Substitutions in a minibinder against a Bacillota metal-dependent transcriptional regulator

Target, a metal-dependent transcriptional regulator from Bacillota (possibly a single domain): MGKYTKAEEDYLEAIYMLGGADGGVQSVAVSVKLGVSKPAVNMATNDLAKKGLIEKQRYGDLTLTKEGRAVAEEVYARHTLLKQLLIYIGVSEETAENDCCKIEHTLSAETVEKLRGLKEKLGF

Starting binder: HEELIAQIIANQIRISVAQDVKEKLRKMREELKKKRGHHDDDDEEELEELRRAERQVEKAEQAARRRLRRARRELRRRRAA

Structure prediction before any mutation:
């Protein structure tokens, strides 16, 4: 819960979104998704592997460990929550996606939980 | 209902990301194929890496599409009941 950096959370989320919880994902796809160099992906994924959050498989496939999946799922749930709230108040889909990507790592756990409660109260 | 709506949005995002990544990977592969000069082992390995990445992203997209269809059917079923 804020235990990992914004960059670490971005990598785990990207790996998760691109299939790293199932069949795996190549580092080049992560590089493309995040707009960073392959050497940067390699450095970041080596660090994540040392932390037990991903595994580097044969042919450069990246897979999430059980612990890495849990972190990625929490990050992605935050992404989805924020996007739902922005769309609810009338923000366009494209703007909501851009804005939630910018803010999802900066909010405190308290704020995220209060926003989750607000969504539940509104029922939509 | 809210869980199903969240699933729909989550999978819509995954599909959009997958489509964007696939297109970029396809362009990278085409650019590599158009290069003049030496076709050495490194070029062939890079092409295979890109092909593998495209296949994996395609599989991820199709899985998200299946989840989206299931969530939409279930939401419609519950609203009709």
């Amino acid at each position: 819960m804020g235990k990992y950096t914004k960059a670490e959370e971005d990598y785990l989320e990207a790996i998760y979104m691109l299939g790293g919880a199932d069949g795996g994902v190549q580092s080049v796809a992560v590089s493309v998704k995040l707009g960073v160099s392959k050497p940067a992906v390699n450095m970041a994924t080596n660090d994540l592997a040392k932390k037990g959050l991903i595994e580097k498989q044969r042919y450069g496939d990246l897979t999430l460990t059980k612990e890495g999946r849990a972190v990625a799922e929490e990050v992605y749930a935050r992404h989805t929550l924020l996007k739902q709230l922005l769309i609810y108040i009338g923000v366009s889909e494209e703007t909501a996606e851009n804005d939630c990507c910018k803010i999802e790592h900066t909010l405190s756990a308290e704020t995220v939980e209060k926003l989750r409660g607000l969504k539940e109260k509104l029922g939509f | 209902h809210e869980e199903l709506i969240a699933q729909i949005i989550a999978n819509q995002i995954r599909i959009s990301v997958a489509q964007d990544v696939k297109e970029k990977l396809r362009k990278m592969r085409e650019e590599l194929k158009k290069k003049r000069g030496h076709h050495d082992d490194d070029d062939e390995e890079e092409l295979e890496e890109l092909r593998r990445a495209e296949r994996q992203v395609e599989k991820a997209e199709q899985a998200a599409r299946r989840r989206l269809r299931r969530a939409r059917r279930e939401l419609r079923r519950r609203r009709a009941a």

All structures and outcomes below were predicted by computation, and none was tested experimentally.

Round 1. The binder received Glu49→His, Leu50→Pro and Arg79→Tyr in its second helix. Glu49 and Leu50 had rested against target Val28, Glu49 also forming a salt bridge with target Lys38, while Arg79 had no lasting contact. The variant's predicted grip was looser than before. His49 reached target Gln26 and Tyr59, but neither it nor Pro50 held Val28. Proline may have distorted the helix, although its effect was not isolated.

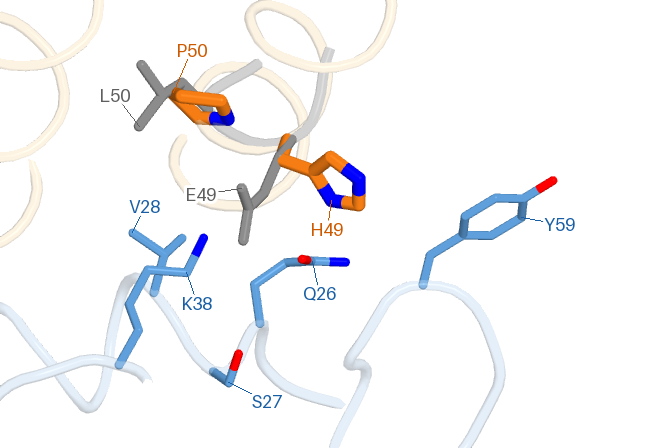
Glu49→His and Leu50→Pro near target Gln26, Val28, Lys38 and Tyr59, with old side chains gray, new ones orange and target residues blue. These views use one predicted model apiece and draw its polar contacts as dashes; only those that persist from model to model count as bonds in the text.

Round 2. Glu49→Tyr and Arg52→Gly were examined. Arg52 had lain against target Gln26 and paired with target Asp61. Predicted binding was essentially unaffected, and the starting sequence remained the working design. Tyr49 covered target Gln26 and Val28, whereas Gly52 contacted nothing consistently. The salt bridges of both old residues were apparently dispensable, or offset by the aromatic packing.

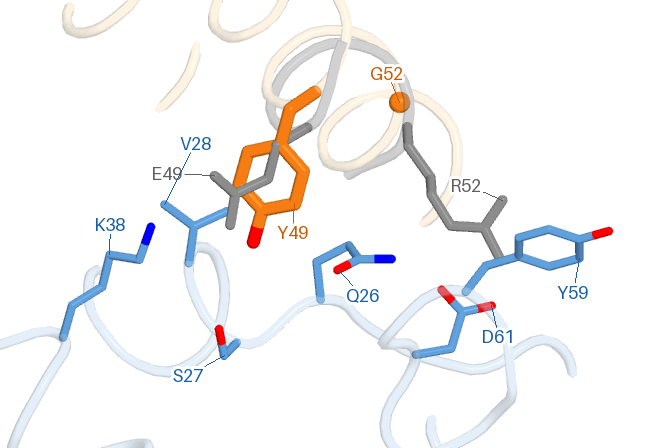
Glu49→Tyr and Arg52→Gly near target Gln26, Val28, Lys38 and Asp61.

Round 3. Glu2→Leu replaced a first-helix residue that had formed a salt bridge with target Lys119. The substitution was predicted to reduce affinity. Leu2 lay against target Glu120, Gly123 and Phe124, and binder Arg67 lost its pairing with target Asp22. Nonpolar contact here seemed a poor exchange for a polar interaction.

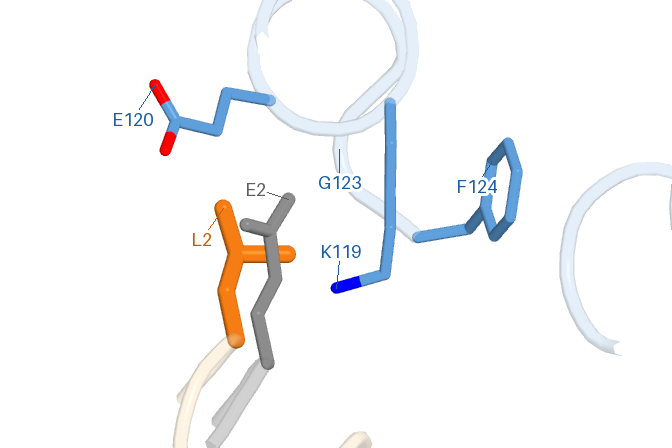
Glu2→Leu near target Lys119, Glu120, Gly123 and Phe124.

Round 4. Val21→Asn altered a first-helix residue nestled among target Leu18, Ala29, Val32 and Lys33. The variant was expected to bind far less avidly than the working design. No reliable binding arrangement emerged, probably because this largely hydrophobic patch could not repay the cost of stripping water from a polar amide.

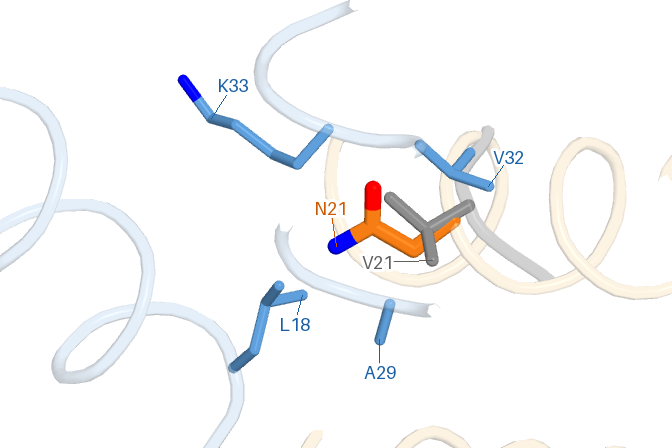
Val21→Asn, overlaid on the earlier design's pose, near target Leu18, Ala29, Val32 and Lys33.

Round 5. Glu2→Gln, Ala6→Glu and Arg14→His all fell in the first helix. Ala6 had grazed target Thr80 and Gln84; Arg14 had contacted target Tyr16 and Tyr76 and hydrogen-bonded to the Tyr16 backbone. Their introduction left predicted binding essentially unchanged. Glu6 took over the salt bridge to target Lys119, and His14 bonded to the backbone of target Tyr16 and Met17, plausibly replacing what was lost.

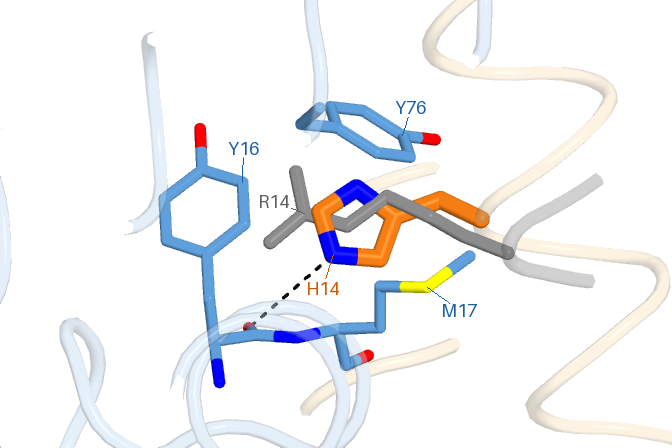
Arg14→His near target Tyr16, Met17 and Tyr76.

Round 6. Ala6→Gln, Arg52→Phe and Arg79→Gln changed residues that had been, respectively, marginal, paired with target Asp61 and free of steady contact. The modelled grip was no tighter or looser than before. Phe52 stayed against target Gln26, but neither it nor binder Gln56 bonded to Asp61, again suggesting little dependence on that acidic side chain.

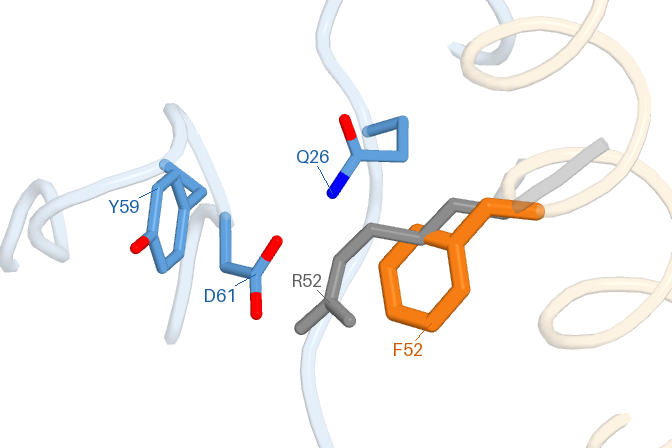
Arg52→Phe near target Gln26, Tyr59 and Asp61.

Round 7. Ile5→Leu, Arg14→Leu and Lys24→Ile were examined in the first helix. Ile5 had brushed target Gln84, Arg14 had bonded to target Tyr16, and Lys24 had leaned on target Val32. Predicted binding was diminished. Leu5 and Ile24 made much the same contacts as their predecessors, while Leu14 touched target Met17 and Tyr76 but not Tyr16. Losing Tyr16 may have contributed, as may the separation of binder Ala60 from target Leu18.

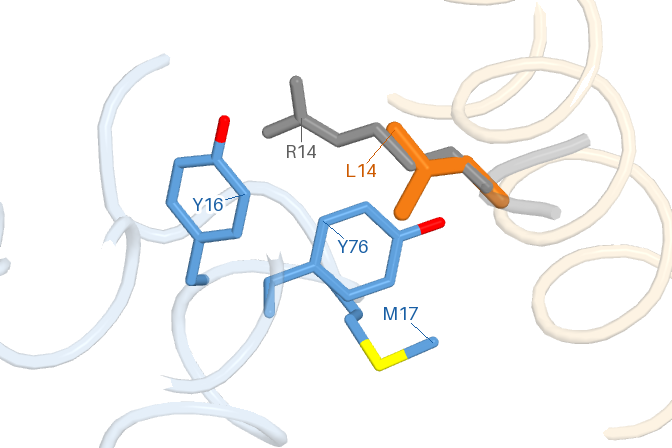
Arg14→Leu near target Tyr16, Met17 and Tyr76.

Round 8. Glu2→Asp and Arg14→Tyr altered the partners of target Lys119 and Tyr16, while Ala60→Val changed a second-helix residue resting on target Leu18. The combination was predicted to be affinity-reducing. Val60 kept its contact, but the shorter Asp2 no longer paired with Lys119, and Tyr14, like leucine, missed Tyr16. Either loss could have been responsible.

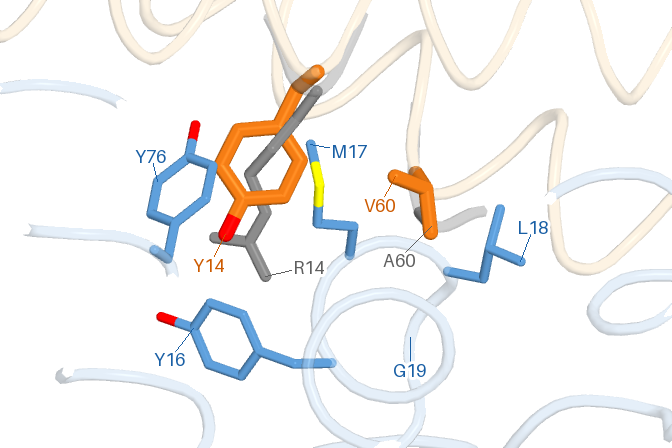
Arg14→Tyr and Ala60→Val near target Tyr16, Met17, Leu18 and Tyr76.

Round 9. Glu2→His was combined with Ile13→Gly. Glu2 had paired with target Lys119, and Ile13, in the first helix, had lain against target Tyr76, His79 and Lys83. The variant was expected to bind more avidly and became the working design. His2 contacted target Phe124 and hydrogen-bonded to the Gly123 backbone, which leucine's side chain could not do. Gly13 only skimmed the target; removing bulk may have let the helix settle, but the two effects were not separated.

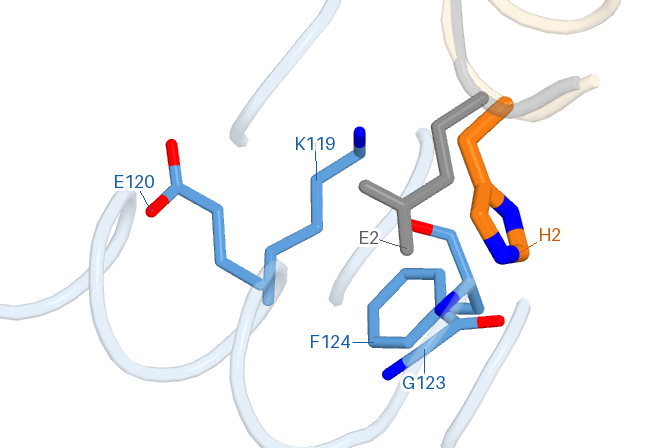
Glu2→His near target Lys119, Glu120, Gly123 and Phe124.

Round 10. Glu49→Gln, Arg52→Phe and Ala60→Tyr changed residues that, in the new working design, met target Lys38, Tyr59 and Leu18, respectively. Their introduction weakened predicted binding. Gln49 had no steady partner and Phe52 lay on target Gln26, while Tyr60 added backbone hydrogen bonds to target Gly23 and Gly24. These contacts did not readily explain the decline, although tyrosine may have crowded the glycine-rich loop.

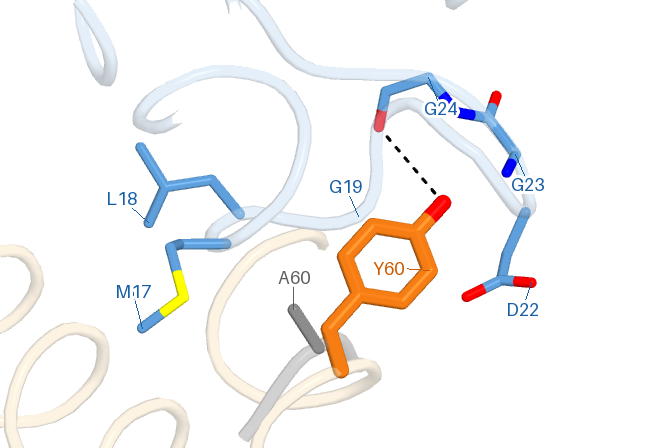
Ala60→Tyr near target Leu18, Gly19, Gly23 and Gly24.

Round 11. Leu25→Met, Ala53→Glu and Arg67→Lys spanned both helices. Leu25 had touched target Val28, Ala53 had faced target Gln26, and Arg67 had paired with target Asp22. The predicted grip was far looser, and the complex could not be modelled with confidence. A large, charged side chain in alanine's close-fitting position was a plausible cause, though not an isolated one.

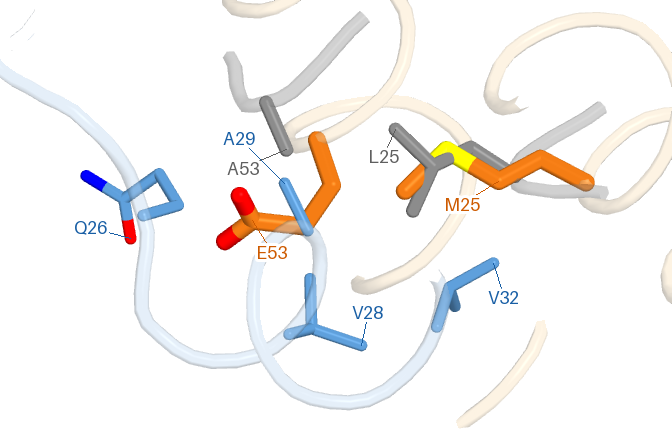
Leu25→Met and Ala53→Glu near target Gln26, Val28, Ala29 and Val32.

Round 12. Arg14→Met was examined alone. Arg14 had contacted target Tyr16 and Tyr76, with a hydrogen bond to the former. Predicted binding was enhanced, and the substitution was carried forward. Met14 fitted against target Tyr16, Met17 and Tyr76 together. Its flexible, uncharged chain probably suited this aromatic surface, retaining the Tyr16 contact that leucine and tyrosine had lost in earlier backgrounds.

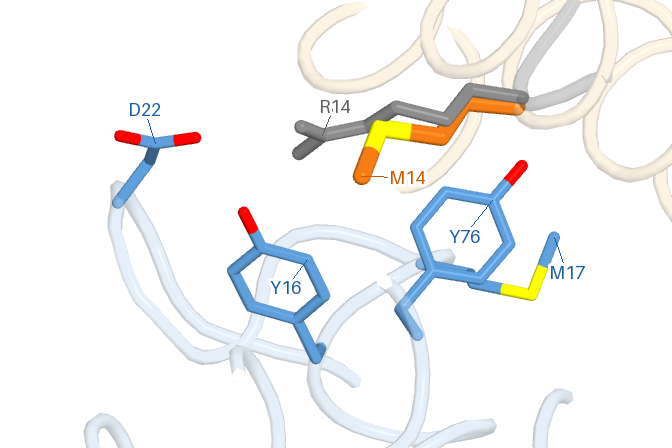
Arg14→Met near target Tyr16, Met17 and Tyr76.

Round 13. Ala6→Ser, Ile9→Ala and Lys24→Glu lay along the first helix. Ala6 had grazed target Thr80 and Gln84, Ile9 had pressed against both, and Lys24 had touched target Val32. The set was predicted to be affinity-enhancing and entered the working design. Ser6 hydrogen-bonded to target Lys119, Ala9 kept Gln84, Glu24 kept Val32, and binder Ile5 gained target Phe124. A closer approach of the helix could explain this, but no single substitution could be credited.

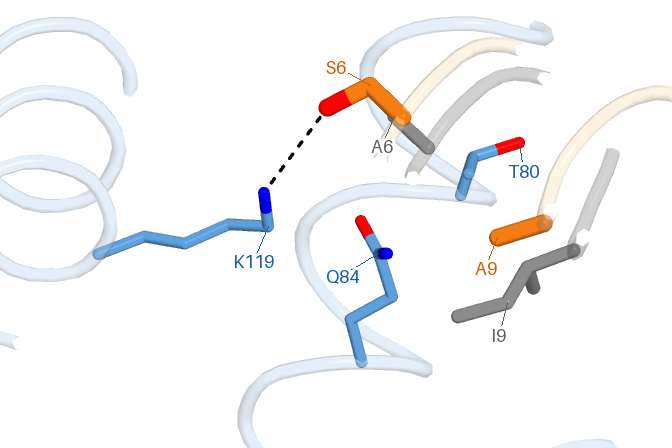
Ile9→Ala and Ala6→Ser near target Thr80, Gln84 and Lys119.

Round 14. Ile5→Phe, Gln7→Ala and Met28→Gln also affected the first helix. Ile5 had rested on target Phe124, Gln7 had lacked a steady partner, and Met28 had skimmed target Val28 and Val32. The variant was expected to bind about as avidly as the working design and was not retained. Phe5 contacted target Gly123, Phe124 and, through a backbone hydrogen bond, Gln84, while the other two positions remained peripheral. Either hydrophobic residue seemed adequate at position 5.

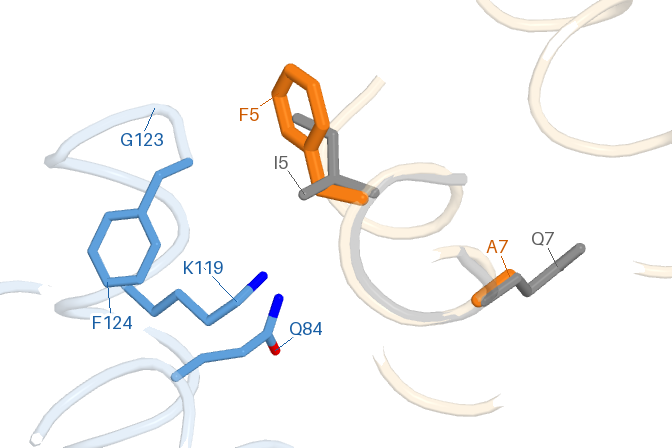
Ile5→Phe and Gln7→Ala near target Gln84, Lys119, Gly123 and Phe124.

Round 15. Ala10→His and Glu24→Leu in the first helix accompanied Gln56→Pro in the second. Ala10 had sat against target Tyr76 with a backbone hydrogen bond, Glu24 had touched target Val32, and Gln56 had contacted target Val25 and bonded to Asp61 and the Gln26 backbone. Their introduction greatly weakened predicted binding, leaving no dependable model of the complex. Proline could have kinked the helix while removing glutamine's bonds, and histidine could have collided with Tyr76.

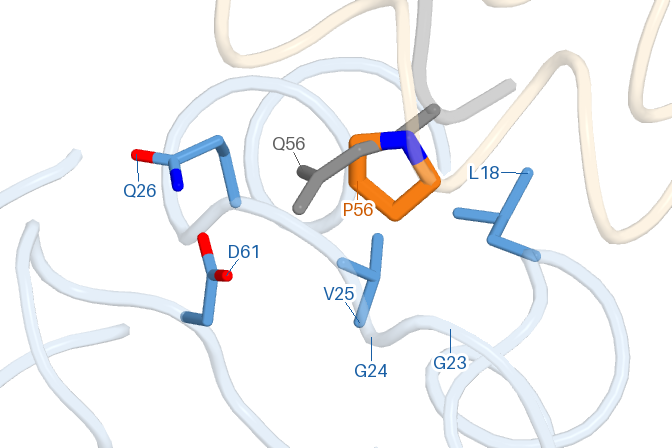
Gln56→Pro, overlaid on the earlier design's pose, near target Val25, Gln26 and Asp61.

Round 16. Glu49→Thr replaced the residue that touched target Val28 and paired with target Lys38. The predicted grip was about as tight as before, and glutamate was kept. Thr49 made only glancing contact with target Gln26 and Val28, so the salt bridge, probably exposed to water, appeared to contribute little.

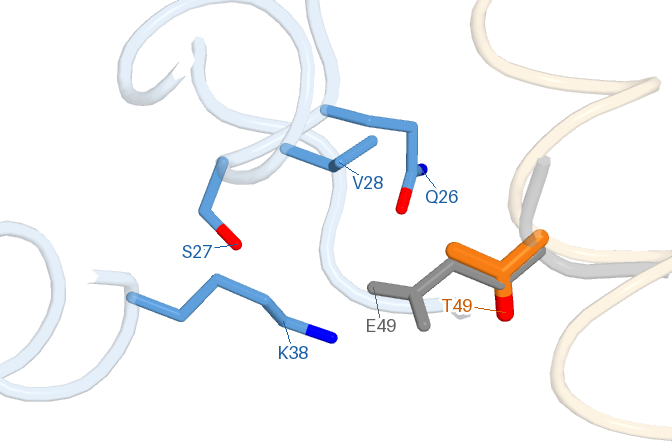
Glu49→Thr near target Gln26, Val28 and Lys38.

Round 17. His39→Gly was examined in the loop joining the binder's helices, where histidine had made no lasting target contact. Predicted binding was essentially unaffected, and the working design stood. Gly39 also remained clear of the target, consistent with a position outside the interface.

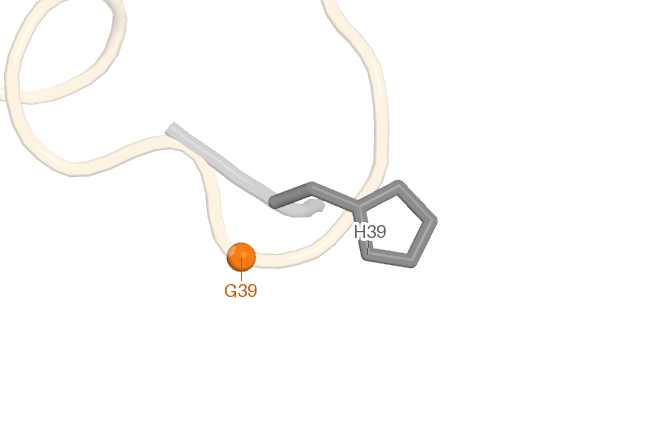
His39→Gly, with no target residue near enough to be drawn.

The best design was that of round 13, carrying Glu2→His, Ala6→Ser, Ile9→Ala, Ile13→Gly, Arg14→Met and Lys24→Glu. Its interface was modelled with confidence, and its predicted binding was far stronger than that of the starting binder.

Final binder: HHELISQIAANQGMISVAQDVKEELRKMREELKKKRGHHDDDDEEELEELRRAERQVEKAEQAARRRLRRARRELRRRRAA

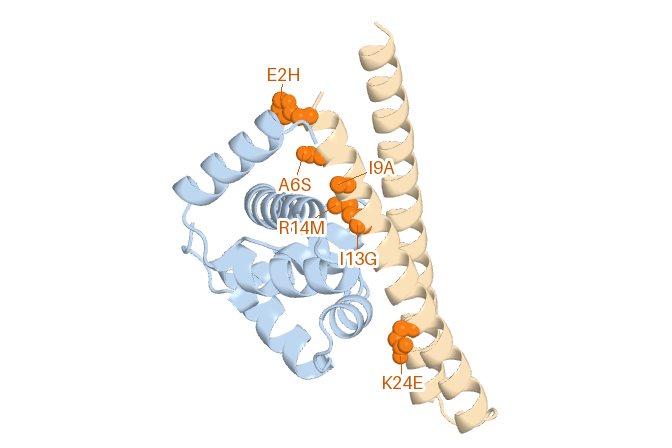
The final complex, with the target pale blue, the binder pale orange and side chains differing from the start as orange spheres.

The predictions favored a hydrophobic core along the binder's first helix: Val21 in the patch around target Leu18, Ala29 and Val32, flanked by Val17 and Leu25, and a flexible Met14 across target Tyr16, Met17 and Tyr76. Only positions 14 and 21 of these were tested singly. Evidence from combined substitutions also favored small residues at binder positions 9, 10 and 13, facing the target helix bearing Tyr76 and Gln84, and polar residues at 2 and 6, near the target's C-terminus. On the second helix, it supported keeping Leu50 against target Val28, Gln56 bonded to the target Gln26 backbone, and alanines at 53 and 60.

The salt bridges from binder positions 49 and 52 appeared expendable. The predictions argued most clearly against a polar residue at position 21 and leucine at position 2, and more tentatively against proline within the second helix or larger side chains at positions 10, 53 and 60.